Fitting a Minibinder to a ParB/Sulfiredoxin Domain

A surface that mixes oily and charged side chains poses two demands: a partner must cover the hydrocarbon while leaving the polar groups either in water or paired. The site studied here, on a ParB/Sulfiredoxin domain-containing protein from Sulfolobaceae, was such a surface. All structures were computed, and each verdict on binding came from assessing a modelled interface rather than from measurement.

Target sequence: MNISLEWVSTKDLLPHEDIIPSIVEENVLNIKKKQKIVPIIVDTNTNLILDGHHRYYAFIKLGIRKIPVYYVDYRSSNIIVNTWYRLIYPPLLLSLNVNGEYCVTDKGTKILCDNSLYKLYWRQNMLEQILIKNGYKIIKNFKEGLYIPPLEKEYVISIALKGLRFPPKSTRHEYKFYIAKEEIGINEY

Starting 63-residue minibinder: MTLKEFLQLLAKTYDKKSVKAFVKSTISLTKEEKKEFKEILKEAHKEKPPKDEFSFKYFLKEI

In the starting model, the binder's first two helices and its loops lay against a target helix bearing Arg123, Met126, Ile130, Lys133 and Asn134. The binder also met a target loop running from Leu92 to Asn97, and its tail reached target Tyr118 and Trp122. Each round made one swap in the reference, the best binder so far.

Round 1 changed Ser18 to Tyr and gave a predicted loss. Neither side chain, in the binder's second helix, made steady contact with the target. Elsewhere, binder Met1 lost its backbone hydrogen bond with target Leu92, and some packing on target Met126 and Ile130 disappeared, but the contacts did not reveal how the swap led to this.

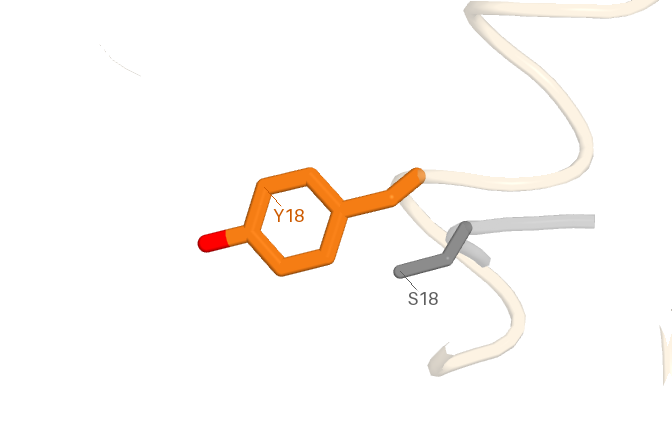
Ser18 to Tyr, with the old side chain gray and the new one orange; target residues, blue in close-ups, are too distant to appear here. Dashes in these pictures mark polar contacts in a single prediction; the description keeps to bonds found in a majority of the models.

In round 2, Leu10 to Asn was expected to make a weaker binder. Both residues rested on target Ile130 from the first helix, but a polar amide is probably a poorer partner than leucine for that hydrocarbon. Binder Tyr14 gained a hydrogen bond to the backbone of target Met126, while backbone bonds to target Leu92 and Leu96 were lost.

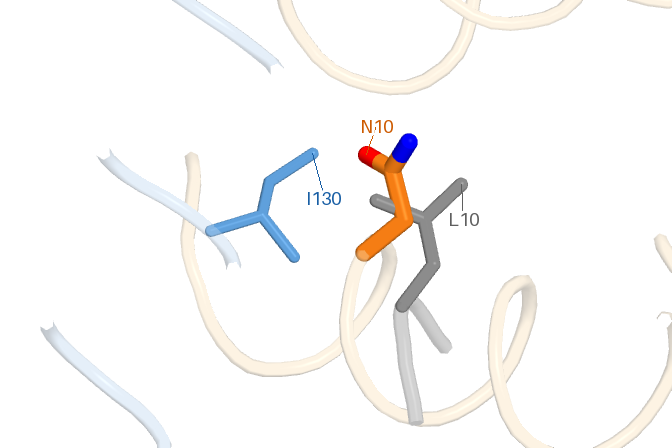
Leu10 to Asn, beside target Ile130.

Round 3, Ile63 to Pro, brought a predicted gain and became the reference. At the binder's C-terminus, isoleucine had touched target Tyr118 and Lys162; proline kept only the tyrosine. Meanwhile, target Lys119 exchanged its contact with binder Phe59 for a salt bridge with binder Glu62. Proline restricts the backbone and may have positioned the neighboring glutamate for that pairing.

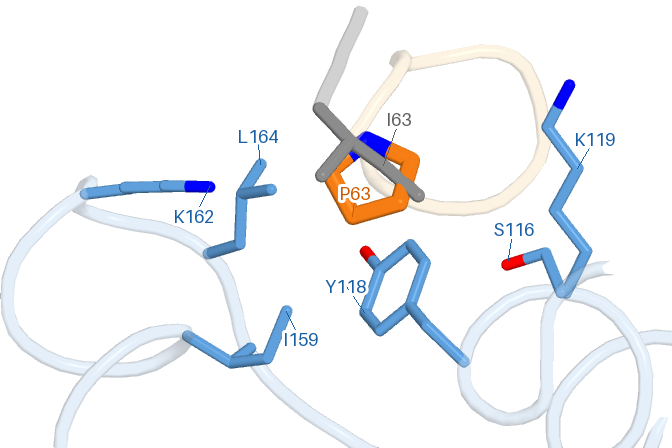
Ile63 to Pro, with target residues including Tyr118, Lys119 and Lys162.

Round 4 swapped Phe59 to Ala, for a large predicted gain that was also carried forward. In the binder's tail, the ring had lain against target Trp122, Arg123 and Met126. Alanine retained the tryptophan contact and formed a hydrogen bond to Arg123 through its backbone, while binder Ser25 settled against the same arginine. Removing the ring plausibly let the main chain approach a charged group that favors polar partners.

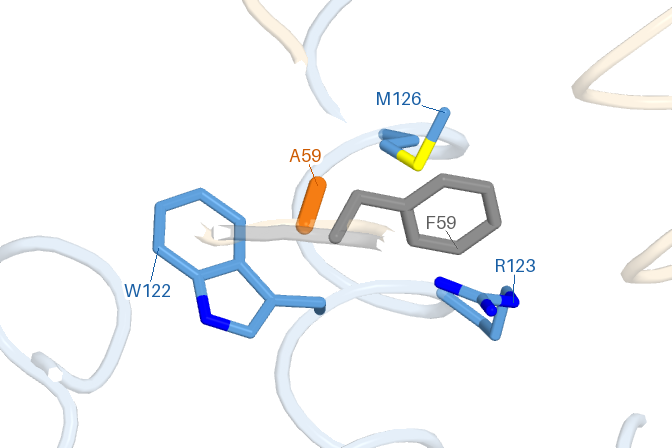
Phe59 to Ala, with target Trp122, Arg123 and Met126.

Tyr14 to Gly, in round 5, produced a large predicted loss. From the loop after the first helix, tyrosine had covered target Ile130 and Lys133, whereas glycine held no lasting contact. The swap probably both exposed that surface and loosened the loop, and new packing between binder Phe56 and target Met126 did not compensate.

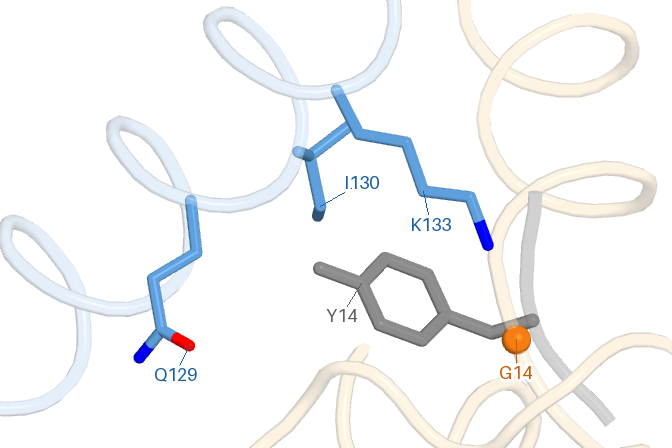
Tyr14 to Gly, near target Gln129, Ile130 and Lys133.

Round 6 changed Met1 to Arg and left predicted binding about the same, so methionine stayed. The N-terminal residue gave up packing against target Leu92 and Tyr136 but gained a hydrogen bond to the tyrosine, perhaps an even trade. Its backbone bond with Leu92 survived.

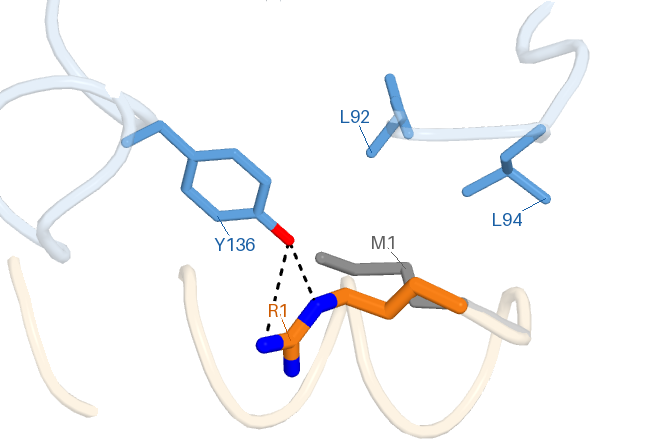
Met1 to Arg, with target Leu92, Leu94 and Tyr136.

With Leu9 to Ser in round 7, the design was expected to be a much weaker binder. This first-helix leucine had leaned on target Asn134. Serine formed a hydrogen bond to that asparagine, but binder Thr13 lost its own, and binder Met1 left target Leu92. The swap apparently exchanged one hydrogen bond for another at the cost of packing, and serine is also less favorable in a helix.

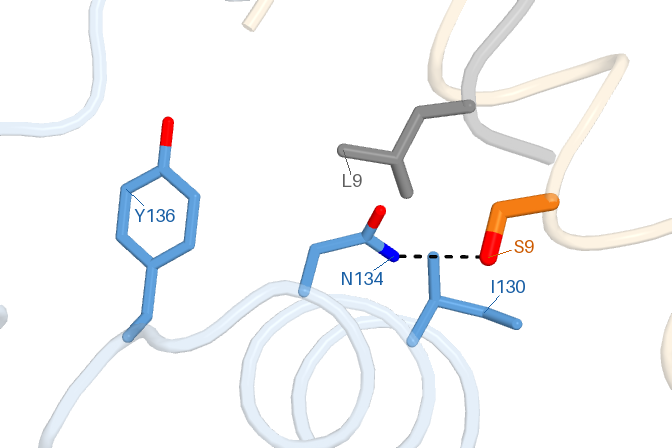
Leu9 to Ser, with target Ile130, Asn134 and Tyr136.

Round 8, Lys12 to Val, gave a large predicted loss. Lysine had only grazed target Asn134, and valine made no steady contact, so the interface offered little explanation. One possibility is that valine, which branches close to the backbone, suited the first helix poorly.

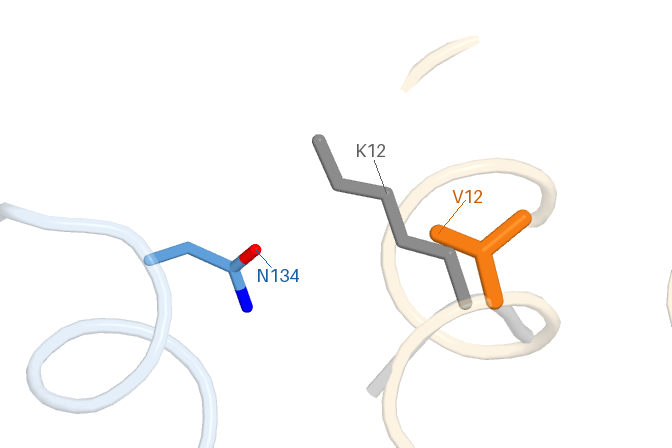
Lys12 to Val, near target Asn134.

In round 9, Thr26 to Asn sharply weakened predicted binding. Threonine in the second helix had touched target Leu112 and Arg123 and hydrogen-bonded to the latter. Asparagine preserved the arginine contacts but lost the leucine, suggesting that threonine's methyl group mattered. Binder Ser25 also lost its hydrogen bond to Arg123, and binder Met1 parted from target Leu92.

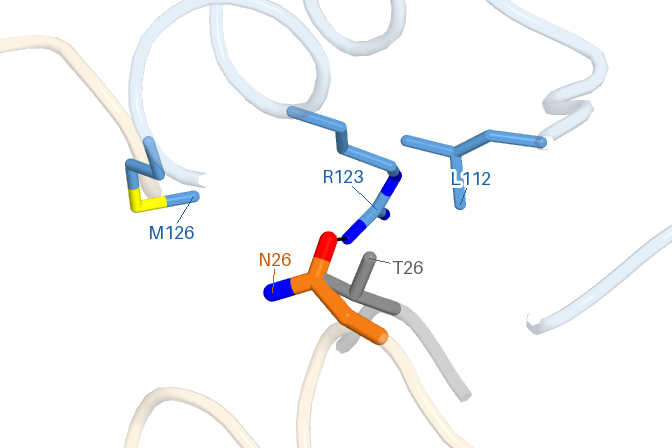
Thr26 to Asn, with target Leu112, Arg123 and Met126.

Round 10 swapped Ile27 to Pro, and the predicted loss was large. Just beyond the second helix, isoleucine had nestled against target Leu96; proline met target Asp114 instead. Binder Phe6 lost target Leu94, and binder Met1 lost its backbone bond with target Leu92, as though the grip on that whole target loop had slackened.

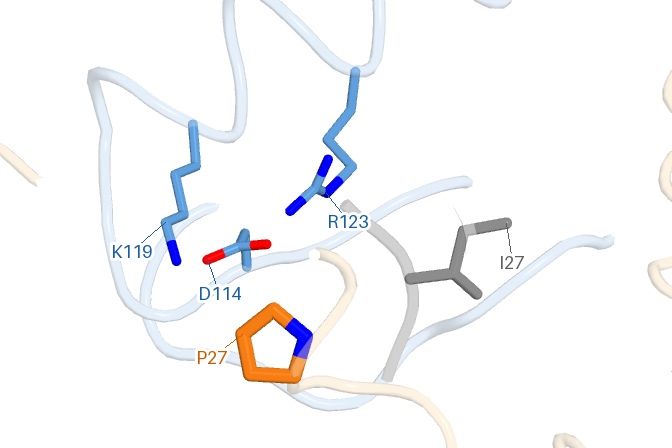
Ile27 to Pro, with the old binder overlaid on the new pose near target Asp114, Lys119 and Arg123.

Phe22 to Ile, in round 11, was expected to yield a far weaker binder. The ring had spanned target Met126 and Ile130 from the second helix, while isoleucine only brushed Ile130. Binder Tyr14 also lost hold of Ile130, and the hydrogen bond from binder Ser25 to target Arg123 disappeared. Hydrophobic character alone seemed insufficient without the ring's reach.

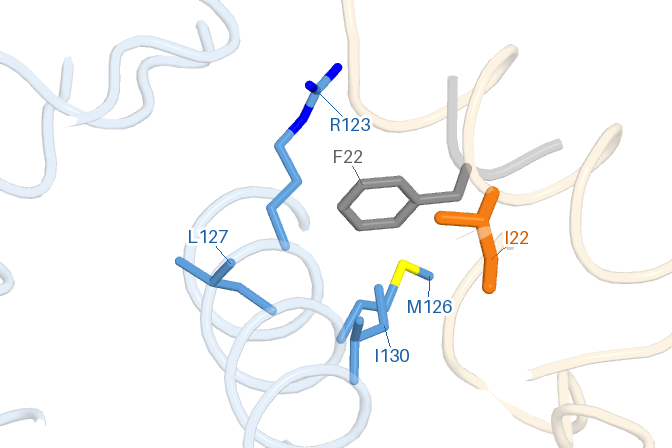
Phe22 to Ile, with target Arg123, Met126, Leu127 and Ile130.

Round 12 changed Lys24 to Arg with no appreciable predicted effect, and the reference stood. Neither residue engaged the target steadily from this second-helix position, and the positive charge was conserved.

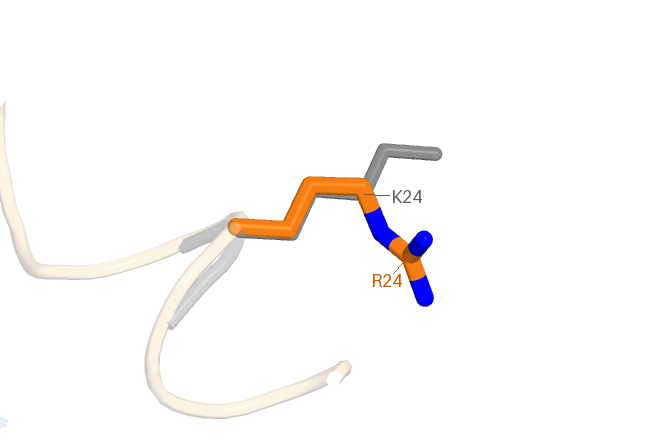
Lys24 to Arg, with no target residue near enough to show.

Round 13, Ile27 to Arg, led to a large predicted loss. The contact with target Leu96 gave way to a glancing one with target Arg123, which carries the same charge as the new residue. As with proline, binder Phe6 lost target Leu94, and binder Met1 lost its bond with target Leu92, here pairing with target Leu93 instead. Similar results from such different replacements pointed to the missing isoleucine packing as the likely common cause.

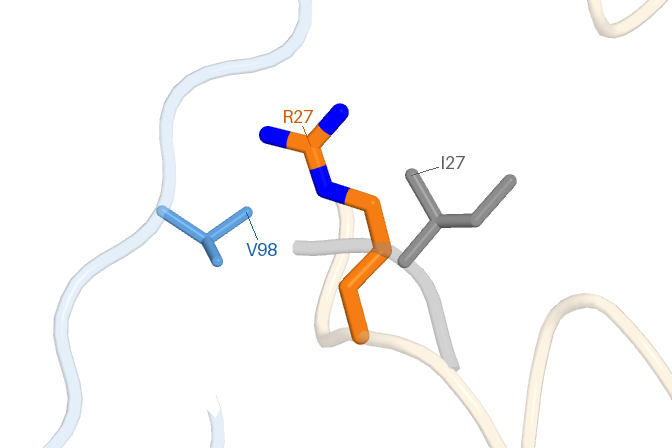
Ile27 to Arg, with the old binder overlaid on the new pose near target Val98.

In round 14, Leu10 to Tyr was expected to make a much weaker binder. Tyrosine reached target Met126 as well as Ile130, but the binder shifted. Its Met1 backbone left target Leu92 for Leu93 and Ser95, and its Phe6 lost target Leu94. Together with the asparagine result, this suggested that position 10 suited a nonpolar side chain of moderate size.

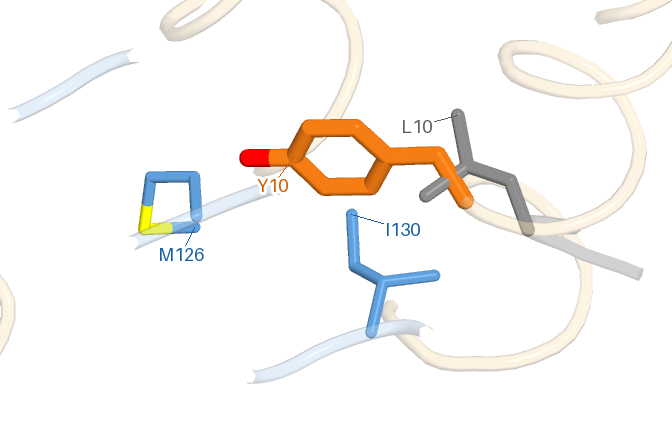
Leu10 to Tyr, with target Met126 and Ile130.

Round 15 swapped Leu3 to Ile, leaving predicted binding essentially level. In the first helix, a marginal contact with target Leu94 became a fuller one, apparently too small a difference to matter, and the swap was not kept.

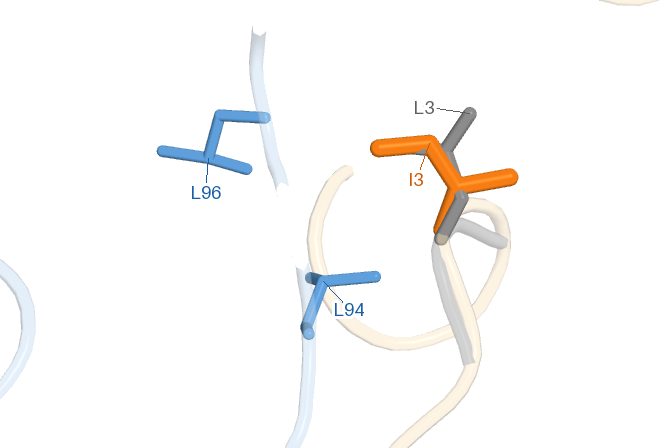
Leu3 to Ile, with target Leu94 and Leu96.

The best design overall was therefore the round 4 reference, carrying Ile63 to Pro and Phe59 to Ala. Its interface was modelled with confidence, and it was expected to be a much stronger binder than the starting design.

Final sequence: MTLKEFLQLLAKTYDKKSVKAFVKSTISLTKEEKKEFKEILKEAHKEKPPKDEFSFKYALKEP

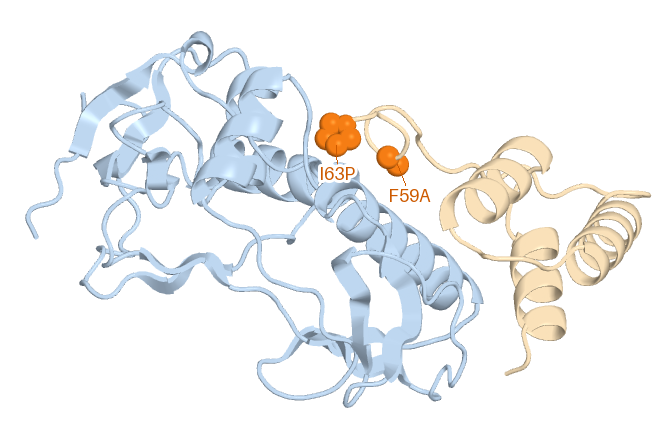
The final complex, with the target pale blue, the binder pale orange, and the swapped side chains Ala59 and Pro63 as orange spheres.

The predictions favored a binder that covered target Met126 and Ile130 with well-fitted hydrophobic side chains: leucine at position 10 and aromatic rings at 14 and 22. Binder Leu9 was preferred against target Asn134, and binder Ile27 against target Leu96. Binder Phe6, Phe54 and Tyr58 added broad packing, and binder Asp52 paired with target Lys133, although no swap tested these. Around target Arg123, the models favored small hydrogen-bonding partners, namely binder Ser25, Thr26 and the backbone of Ala59. At the binder's tip they favored Pro63, with Glu62 bridging to target Lys119.

Binder positions 1, 3 and 24 tolerated the swaps tried. The predictions argued against small polar residues at 9 and 10, bulky rings at 10 and 59, removing the rings at 14 and 22, asparagine at 26, and proline or arginine at 27. They also disfavored valine at 12 and tyrosine at 18, even though those positions had little or no contact with the target.